The binder covers a patch of beta strands on a DUF306 domain-containing protein from Cellulomonas, along with neighboring loop residues and a spot on one helix.

Target sequence: MRRLAGSTWRFDDVDGVPVAPVPDRARPELTFEDDGQVYGTGGINRFRSTYTLDGDRLTFGPLATTQMAGIPDHEARERAVLELLGGAPTIRVDGDVLVLVDAAGHASRLTRVRAEPVS

Starting minibinder, 94 residues: GKKFKYRSRLKLFKNKQGKDMADIIIELYPEGSPPGEPPPEVIVVRGTRKEAEEVYKELEKWLKKQKKKGVPLDDIEELLDDEEEKLIEELANQ

Here is the predicted structure of the unmutated complex.
């Protein structure tokens, strides 16, 4: 199922905690490629992995990341993003909204990033 | 530029679901620097214990080769990034 291939998504909230306004490069983000590779950021560090989507279950392979320090709030959010990805969440896609649901039933919402001309 | 030295290890742990996991931790240092100055560049690869052990074995072999070749510190970080990507892809294709 190719619902995620070729798409980029930015987190609006992580485990129910809204992402406060931040510069774009500090906003947690996921890009799913057509070839089964995935990359993104948890807000501080960039990461990459592979992904498999089996039905609605999203599973990531080994996750390679850099280890740069950030402020405590950003570190906590990044840690939450990485924990979510490592827990093989289920997905729901509805237009420009992606929802990841962890094993405990906690939702994280993402909005699709669309290529737009710069005004 | 300066040559590099490194430390590498596996850190074993269980995730929230009780699954056996590991982090591969690689610390890169400038050769000849005082201990702890500057702080090392740290790279982490996380996976299941089996995945991480397989990747670790190959990464250690590769790192030893790069150190023996005298690859500069400025170059090693990008090269390591490329090698990690390659090994992760190879594992996914098994």
């Amino acid at each position: 199922m190719r619902r995620l291939a070729g798409s980029t998504w930015r987190f609006d909230d992580v485990d129910g905690v809204p992402v406060a306004p931040v510069p774009d490069r500090a906003r947690p983000e996921l890009t799913f490629e057509d070839d089964g590779q995935v990359y993104g950021t948890g807000g501080i560090n960039r990461f990459r992995s592979t992904y498999t989507l089996d039905g609605d279950r999203l599973t990531f392979g080994p996750l390679a990341t850099t280890q740069m320090a950030g402020i405590p709030d950003h570190e906590a959010r990044e840690r939450a993003v990485l924990e979510l990805l490592g827990g093989a969440p289920t997905i729901r896609v509805d237009g420009d909204v992606l929802v990841l649901v962890d094993a405990a039933g906690h939702a994280s919402r993402l909005t699709r990033v669309r290529a737009e001309p710069v005004s | 530029g300066k040559k590099f030295k490194y430390r590498s290890r596996l850190k074993l742990f269980k995730n929230k679901q009780g699954k056996d996991m590991a982090d591969i931790i690689i610390e890169l240092y400038p050769e000849g620097s005082p201990p702890g100055e500057p702080p090392p560049e740290v790279i982490v690869v996380r996976g299941t214990r089996k995945e991480a052990e397989e990747v670790y074995k190959e990464l250690e072999k590769w790192l030893k080769k790069q150190k023996k070749k005298g690859v500069p510190l400025d170059d090693i970080e990008e090269l390591l990034d490329d090698e990690e990507e390659k090994l992760i892809e190879e594992l996914a294709n098994q």

All structures and binding effects here come from computation, and none has been measured. Every edit is made to the binder, in the best design so far, called the current lead.

Problem: The starting design has no reliable pose, so the contacts of E85, in its second helix, are unknown. What does E85M do?

Solution: Predicted binding is much stronger, and this design becomes the current lead. M85 rests against target Q37, R48 and S49. A flexible, nonpolar side chain probably suits the carbon-rich portions of these polar residues.

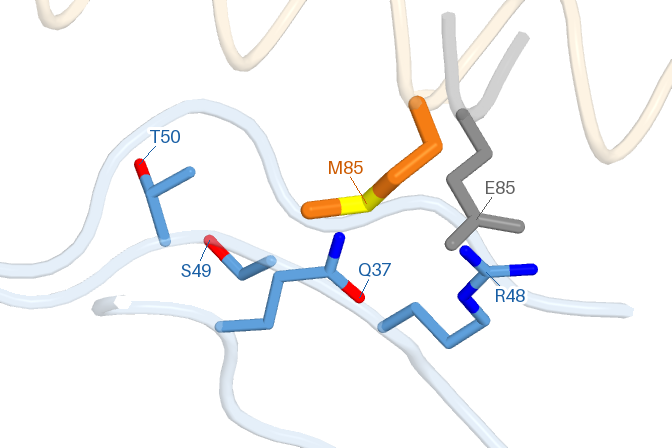
E85M beside target Q37, R48, S49 and T50, with the old side chain gray, the new one orange and target residues blue. Only one of the repeated predictions is pictured each time, with dashes for its possible hydrogen bonds; a bond that most other predictions lack is treated as absent in the text.

Problem: V45, in the binder's third strand, touches target A64, while A92, in its second helix, touches target T50. How do V45D and A92H fare together?

Solution: Predicted binding is much weaker, and both edits are dropped. No dependable pose emerges. Burying aspartate's charge against alanine may be costly, though the histidine could also contribute.

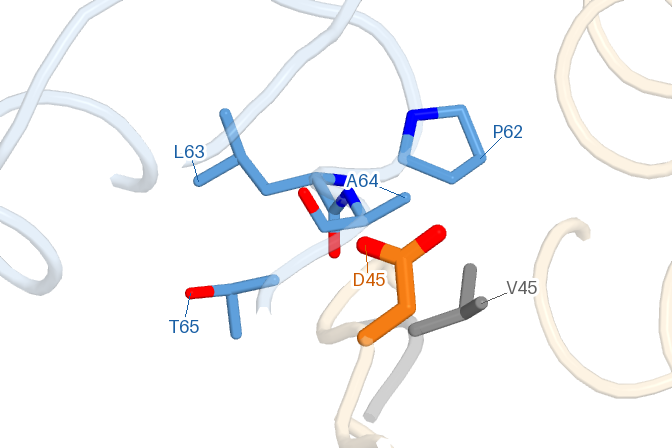
V45D laid onto the earlier design's pose, near target P62, L63, A64 and T65.

Problem: In the second helix, D81 forms a salt bridge with target R48, and E89 hydrogen-bonds to target Q37. What follows from D81M with E89V?

Solution: The pair makes predicted binding stronger and joins the current lead. V89 lies against Q37 without the hydrogen bond, M81 has no consistent partner, and binder I88 leaves target T50. This face may prefer nonpolar residues to acidic ones, but neither edit can be credited alone.

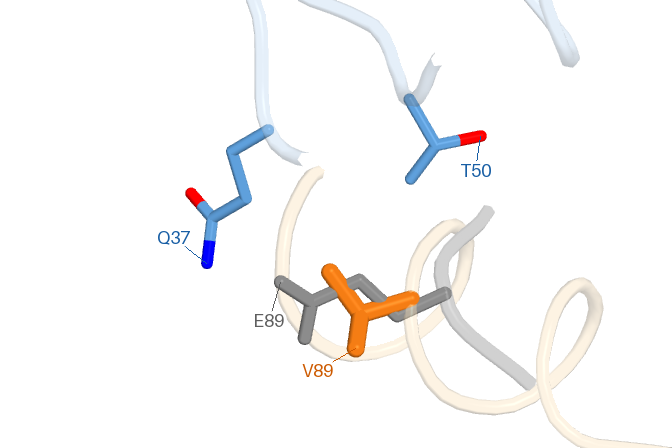
E89V with target Q37 and T50.

Problem: I88, in the second helix, sits against target P62. What is the effect of I88W?

Solution: Predicted binding is weaker, so isoleucine stays. W88 still meets P62, and binder E77 and M81 gain contacts. However, the backbone hydrogen bond between binder R46 and target L63 is lost, as are contacts made by binder E51 and V89. The bulky ring may tilt the binder away from the target strand.

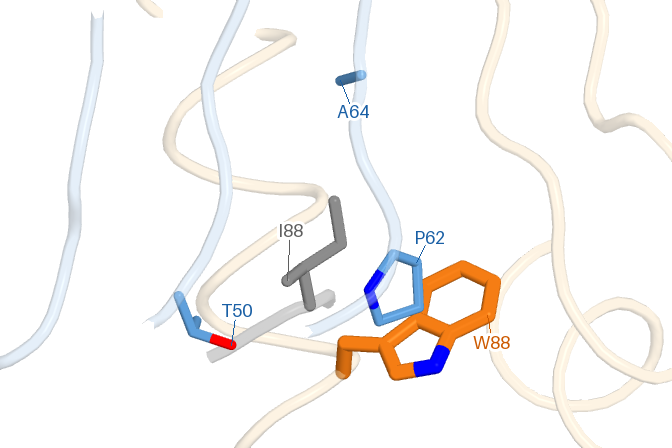
I88W with target T50, P62 and A64.

Problem: Binder M85 lies across target Q37, R48 and S49. What happens with M85S?

Solution: Serine gives weaker predicted binding, and methionine is kept. S85 only grazes Q37 and R48. Binder I88 and L91 lose target P62, although binder V45 and V89 gain contacts. Serine is probably too short and polar to cover the same surface.

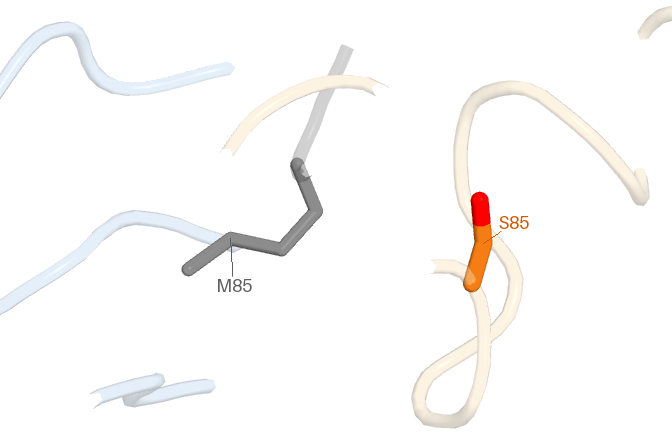
M85S, with the old binder laid onto the new pose.

Problem: Binder R46, in the third strand, shares a backbone hydrogen bond with target L63, and L91, in the second helix, touches target P62. What do R46Y and L91N do?

Solution: Together they leave predicted binding much weaker, and neither is kept. Y46 retains the backbone bond and also leans on L63, while N91 makes no lasting contact. Lost nonpolar cover on the proline is a plausible cause, but removing the arginine may matter too.

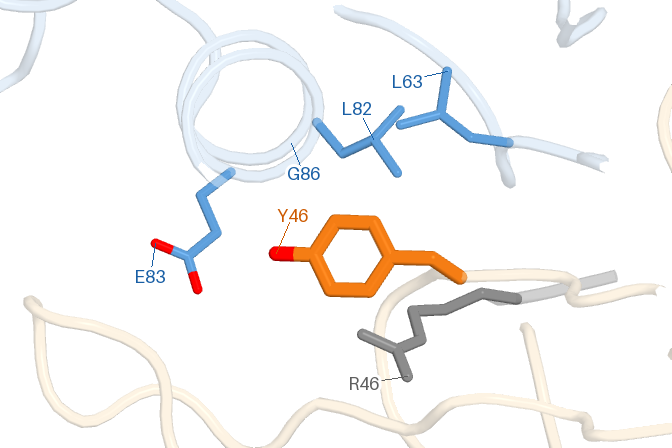
R46Y with target L63, L82, E83 and G86.

Problem: With binder L91 resting on target P62, how does L91M compare?

Solution: Predicted binding is about the same, and the current lead keeps leucine. M91 also reaches P62, which suggests that either nonpolar side chain can cover the ring.

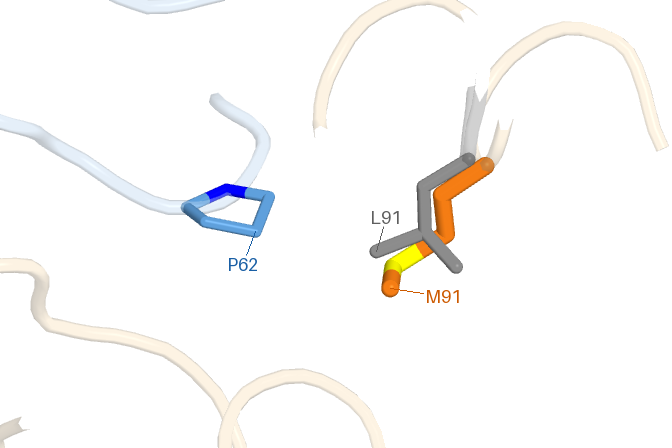
L91M with target P62.

Problem: Binder V45 contacts target A64. What comes of V45W?

Solution: The design is set aside, with much weaker predicted binding. It cannot be placed reliably on the target. Tryptophan likely needs more room than there is where the binder and target strands meet.

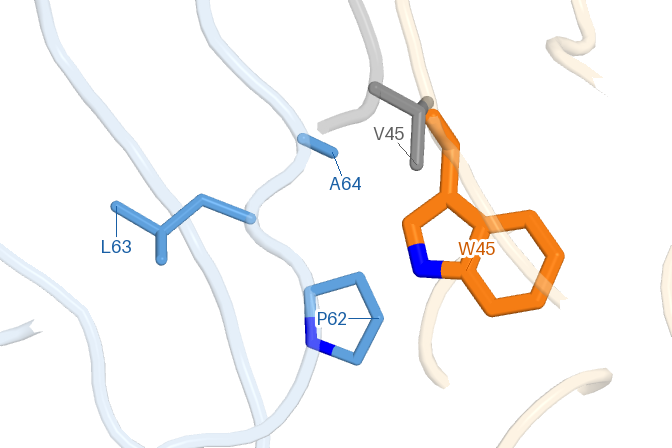
V45W with target P62, L63 and A64.

Problem: In the second helix, M81 has no consistent target partner, while D82 forms a salt bridge with target R48. How do M81E and D82W fare?

Solution: Predicted binding is much weaker, and the current lead stands. The pose shifts, with E81 forming a salt bridge to target R46 and W82 lying against that same arginine. Despite some other new contacts, binder M85 loses target Q37 and S49, binder I88 loses target P62, and binder K86 approaches the like charge of target R48. The new interactions may draw the helix out of a better position.

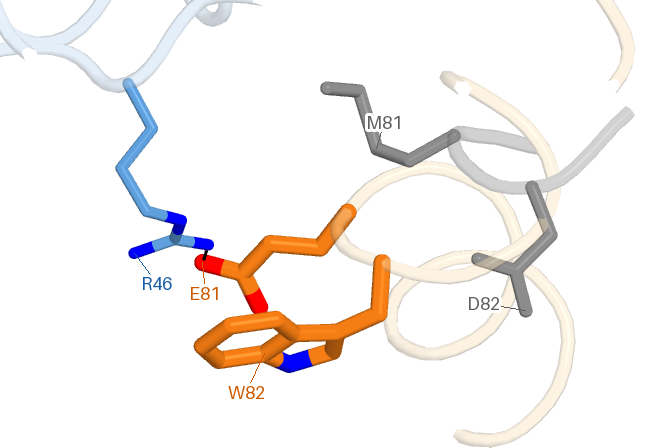
M81E and D82W near target R46, with the old binder laid onto the new pose.

Problem: Binder R46 bonds through its backbone to target L63, and binder V89 touches target Q37. What about R46L with V89I?

Solution: Both edits are discarded, as predicted binding is much weaker. No trustworthy pose remains. Leucine could in principle make the same backbone bond, and isoleucine is only a little larger than valine, so the known contacts do not explain the result.

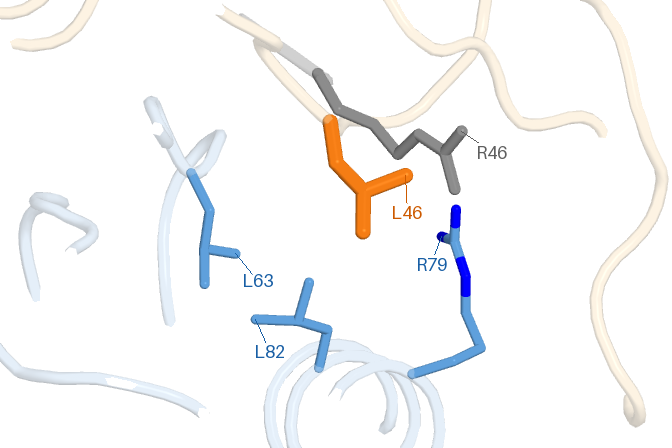
R46L with target L63, R79 and L82.

Problem: Binder I88 touches target P62. What does I88Y change?

Solution: With tyrosine, predicted binding is weaker, and I88 remains. Y88 keeps the proline contact, and binder V45 and E77 gain partners. As with tryptophan, the backbone bond to target L63 disappears along with contacts from binder E51 and V89. The shared pattern suggests that large aromatic rings fit poorly here.

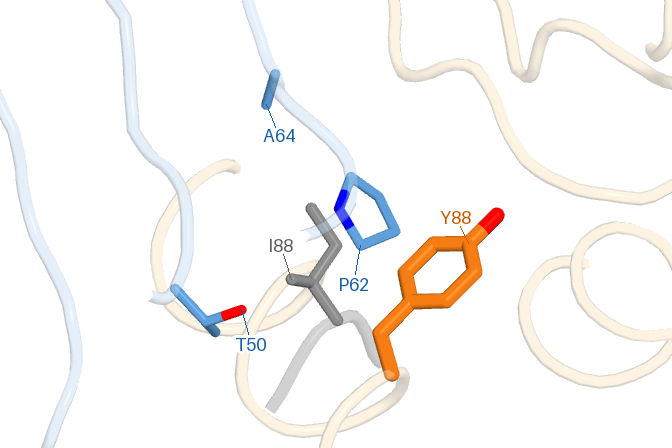
I88Y with target T50, P62 and A64.

Problem: E51, in the binder's first helix, lies against target P62. What is the effect of E51Y?

Solution: Predicted binding becomes much weaker, so glutamate stays. There is no reliable pose from which to read a cause. The ring might crowd the proline's loop, or the binder might depend on the lost charge.

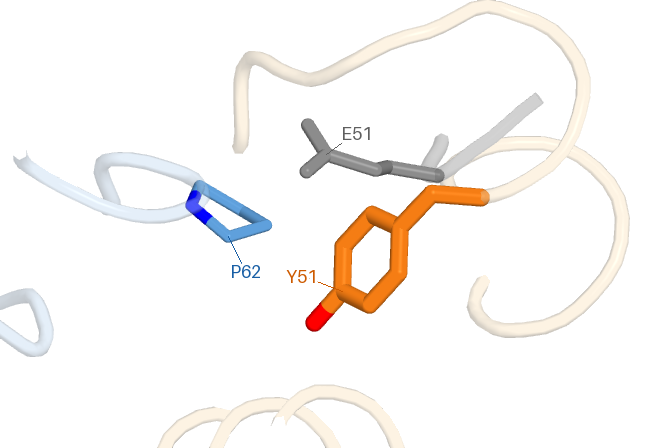
E51Y with target P62.

Problem: Binder R46 pairs its backbone with target L63, and binder I88 meets target P62. How do R46I and I88L perform?

Solution: This pair yields much weaker predicted binding and is not carried forward. The binder's placement is uncertain. Every design replacing binder R46 fares badly, hinting at a role for its side chain, but each includes a second edit that could be responsible.

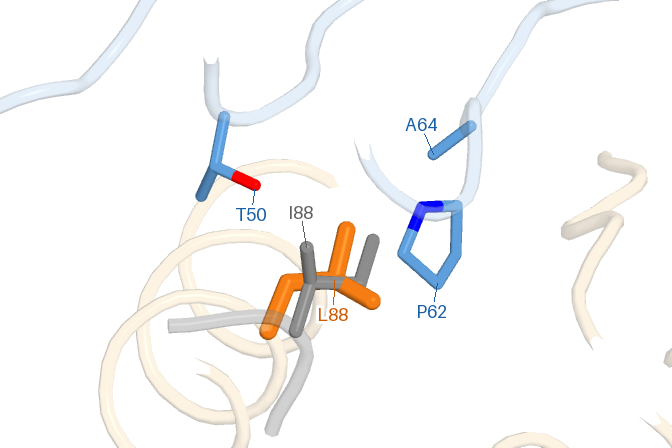
I88L with target T50, P62 and A64.

Problem: E84, in the second helix, only brushes target A64. What happens with E84I?

Solution: Predicted binding is much stronger, and the edit enters the current lead. I84 still only brushes A64, so its own contact does not account for the gain. Nearby, binder M81 now reaches target R48, and binder I88 regains target T50. Replacing a charge with a nonpolar group may let the helix settle more snugly.

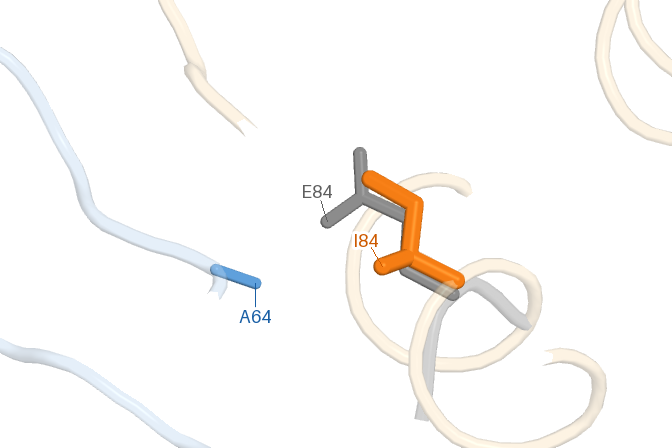
E84I with target A64.

Problem: G47, in the third strand, makes only glancing contact with target P62. What does G47E do?

Solution: The result is much weaker predicted binding, and glycine is retained. E47 presses on P62 and binder M81 reaches target T65, but the backbone bond to target L63 is lost. So are binder E51's contact with P62 and the salt bridge from binder K16 to target E83. The added side chain probably pries this end of the interface open.

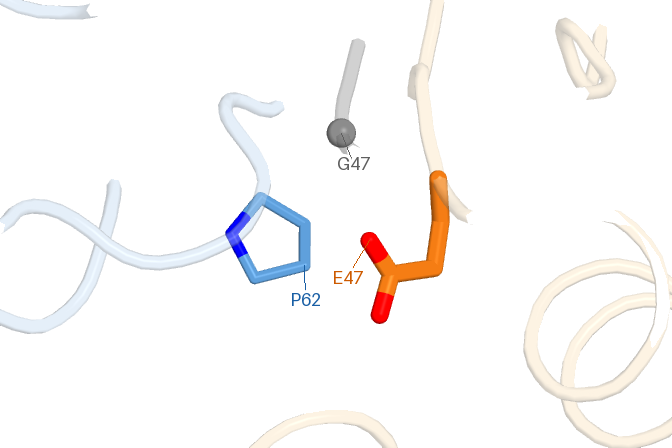
G47E with target P62.

Problem: Binder K67, in the first helix, has no regular contact with the target. How does K67A compare?

Solution: Predicted binding is essentially unchanged, and the current lead keeps lysine. A67 finds no partner either, as expected for a position outside the interface.

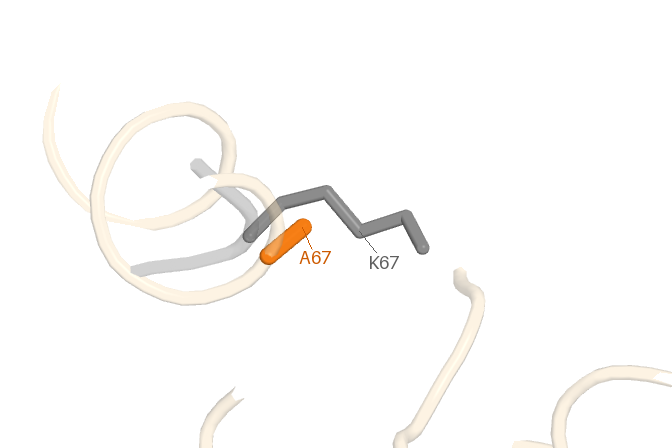
The K67A edit on the binder.

The best design overall carries D81M, E84I, E85M and E89V. Its predicted binding is much stronger than that of the start, and its interface is modelled with confidence.

Final sequence: GKKFKYRSRLKLFKNKQGKDMADIIIELYPEGSPPGEPPPEVIVVRGTRKEAEEVYKELEKWLKKQKKKGVPLDDIEELLMDEIMKLIVELANQ

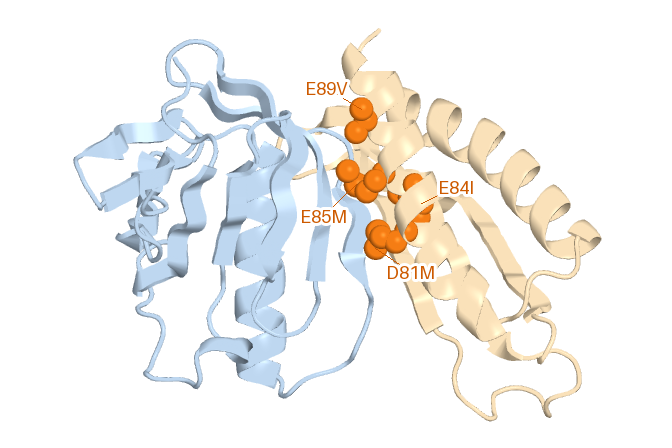
The final complex, with the target pale blue, the binder pale orange and side chains that differ from the start as orange spheres.

The predictions favor a binder that pairs a strand with the target and lays a nonpolar helix face beside it. In the strand, binder V42, V44 and R46 make backbone hydrogen bonds to target Q67, T65 and L63, respectively. Compact, nonpolar valine suits binder position 45, glycine suits 47, and arginine is the safest choice at 46. Binder K16 adds a salt bridge to target E83, and binder E51 helps cover target P62.

On the helix, the predictions favor a long, nonpolar side chain at 85 to span target Q37, R48 and S49, and isoleucine over glutamate at 84. Isoleucine at 88 and leucine or methionine at 91 cover target P62, while binder M81 and V89 are supported as a pair. The things to avoid are large aromatic rings at binder positions 45, 51 and 88, serine or glutamate at 85, and edits that gain a local contact at the expense of the backbone pairing.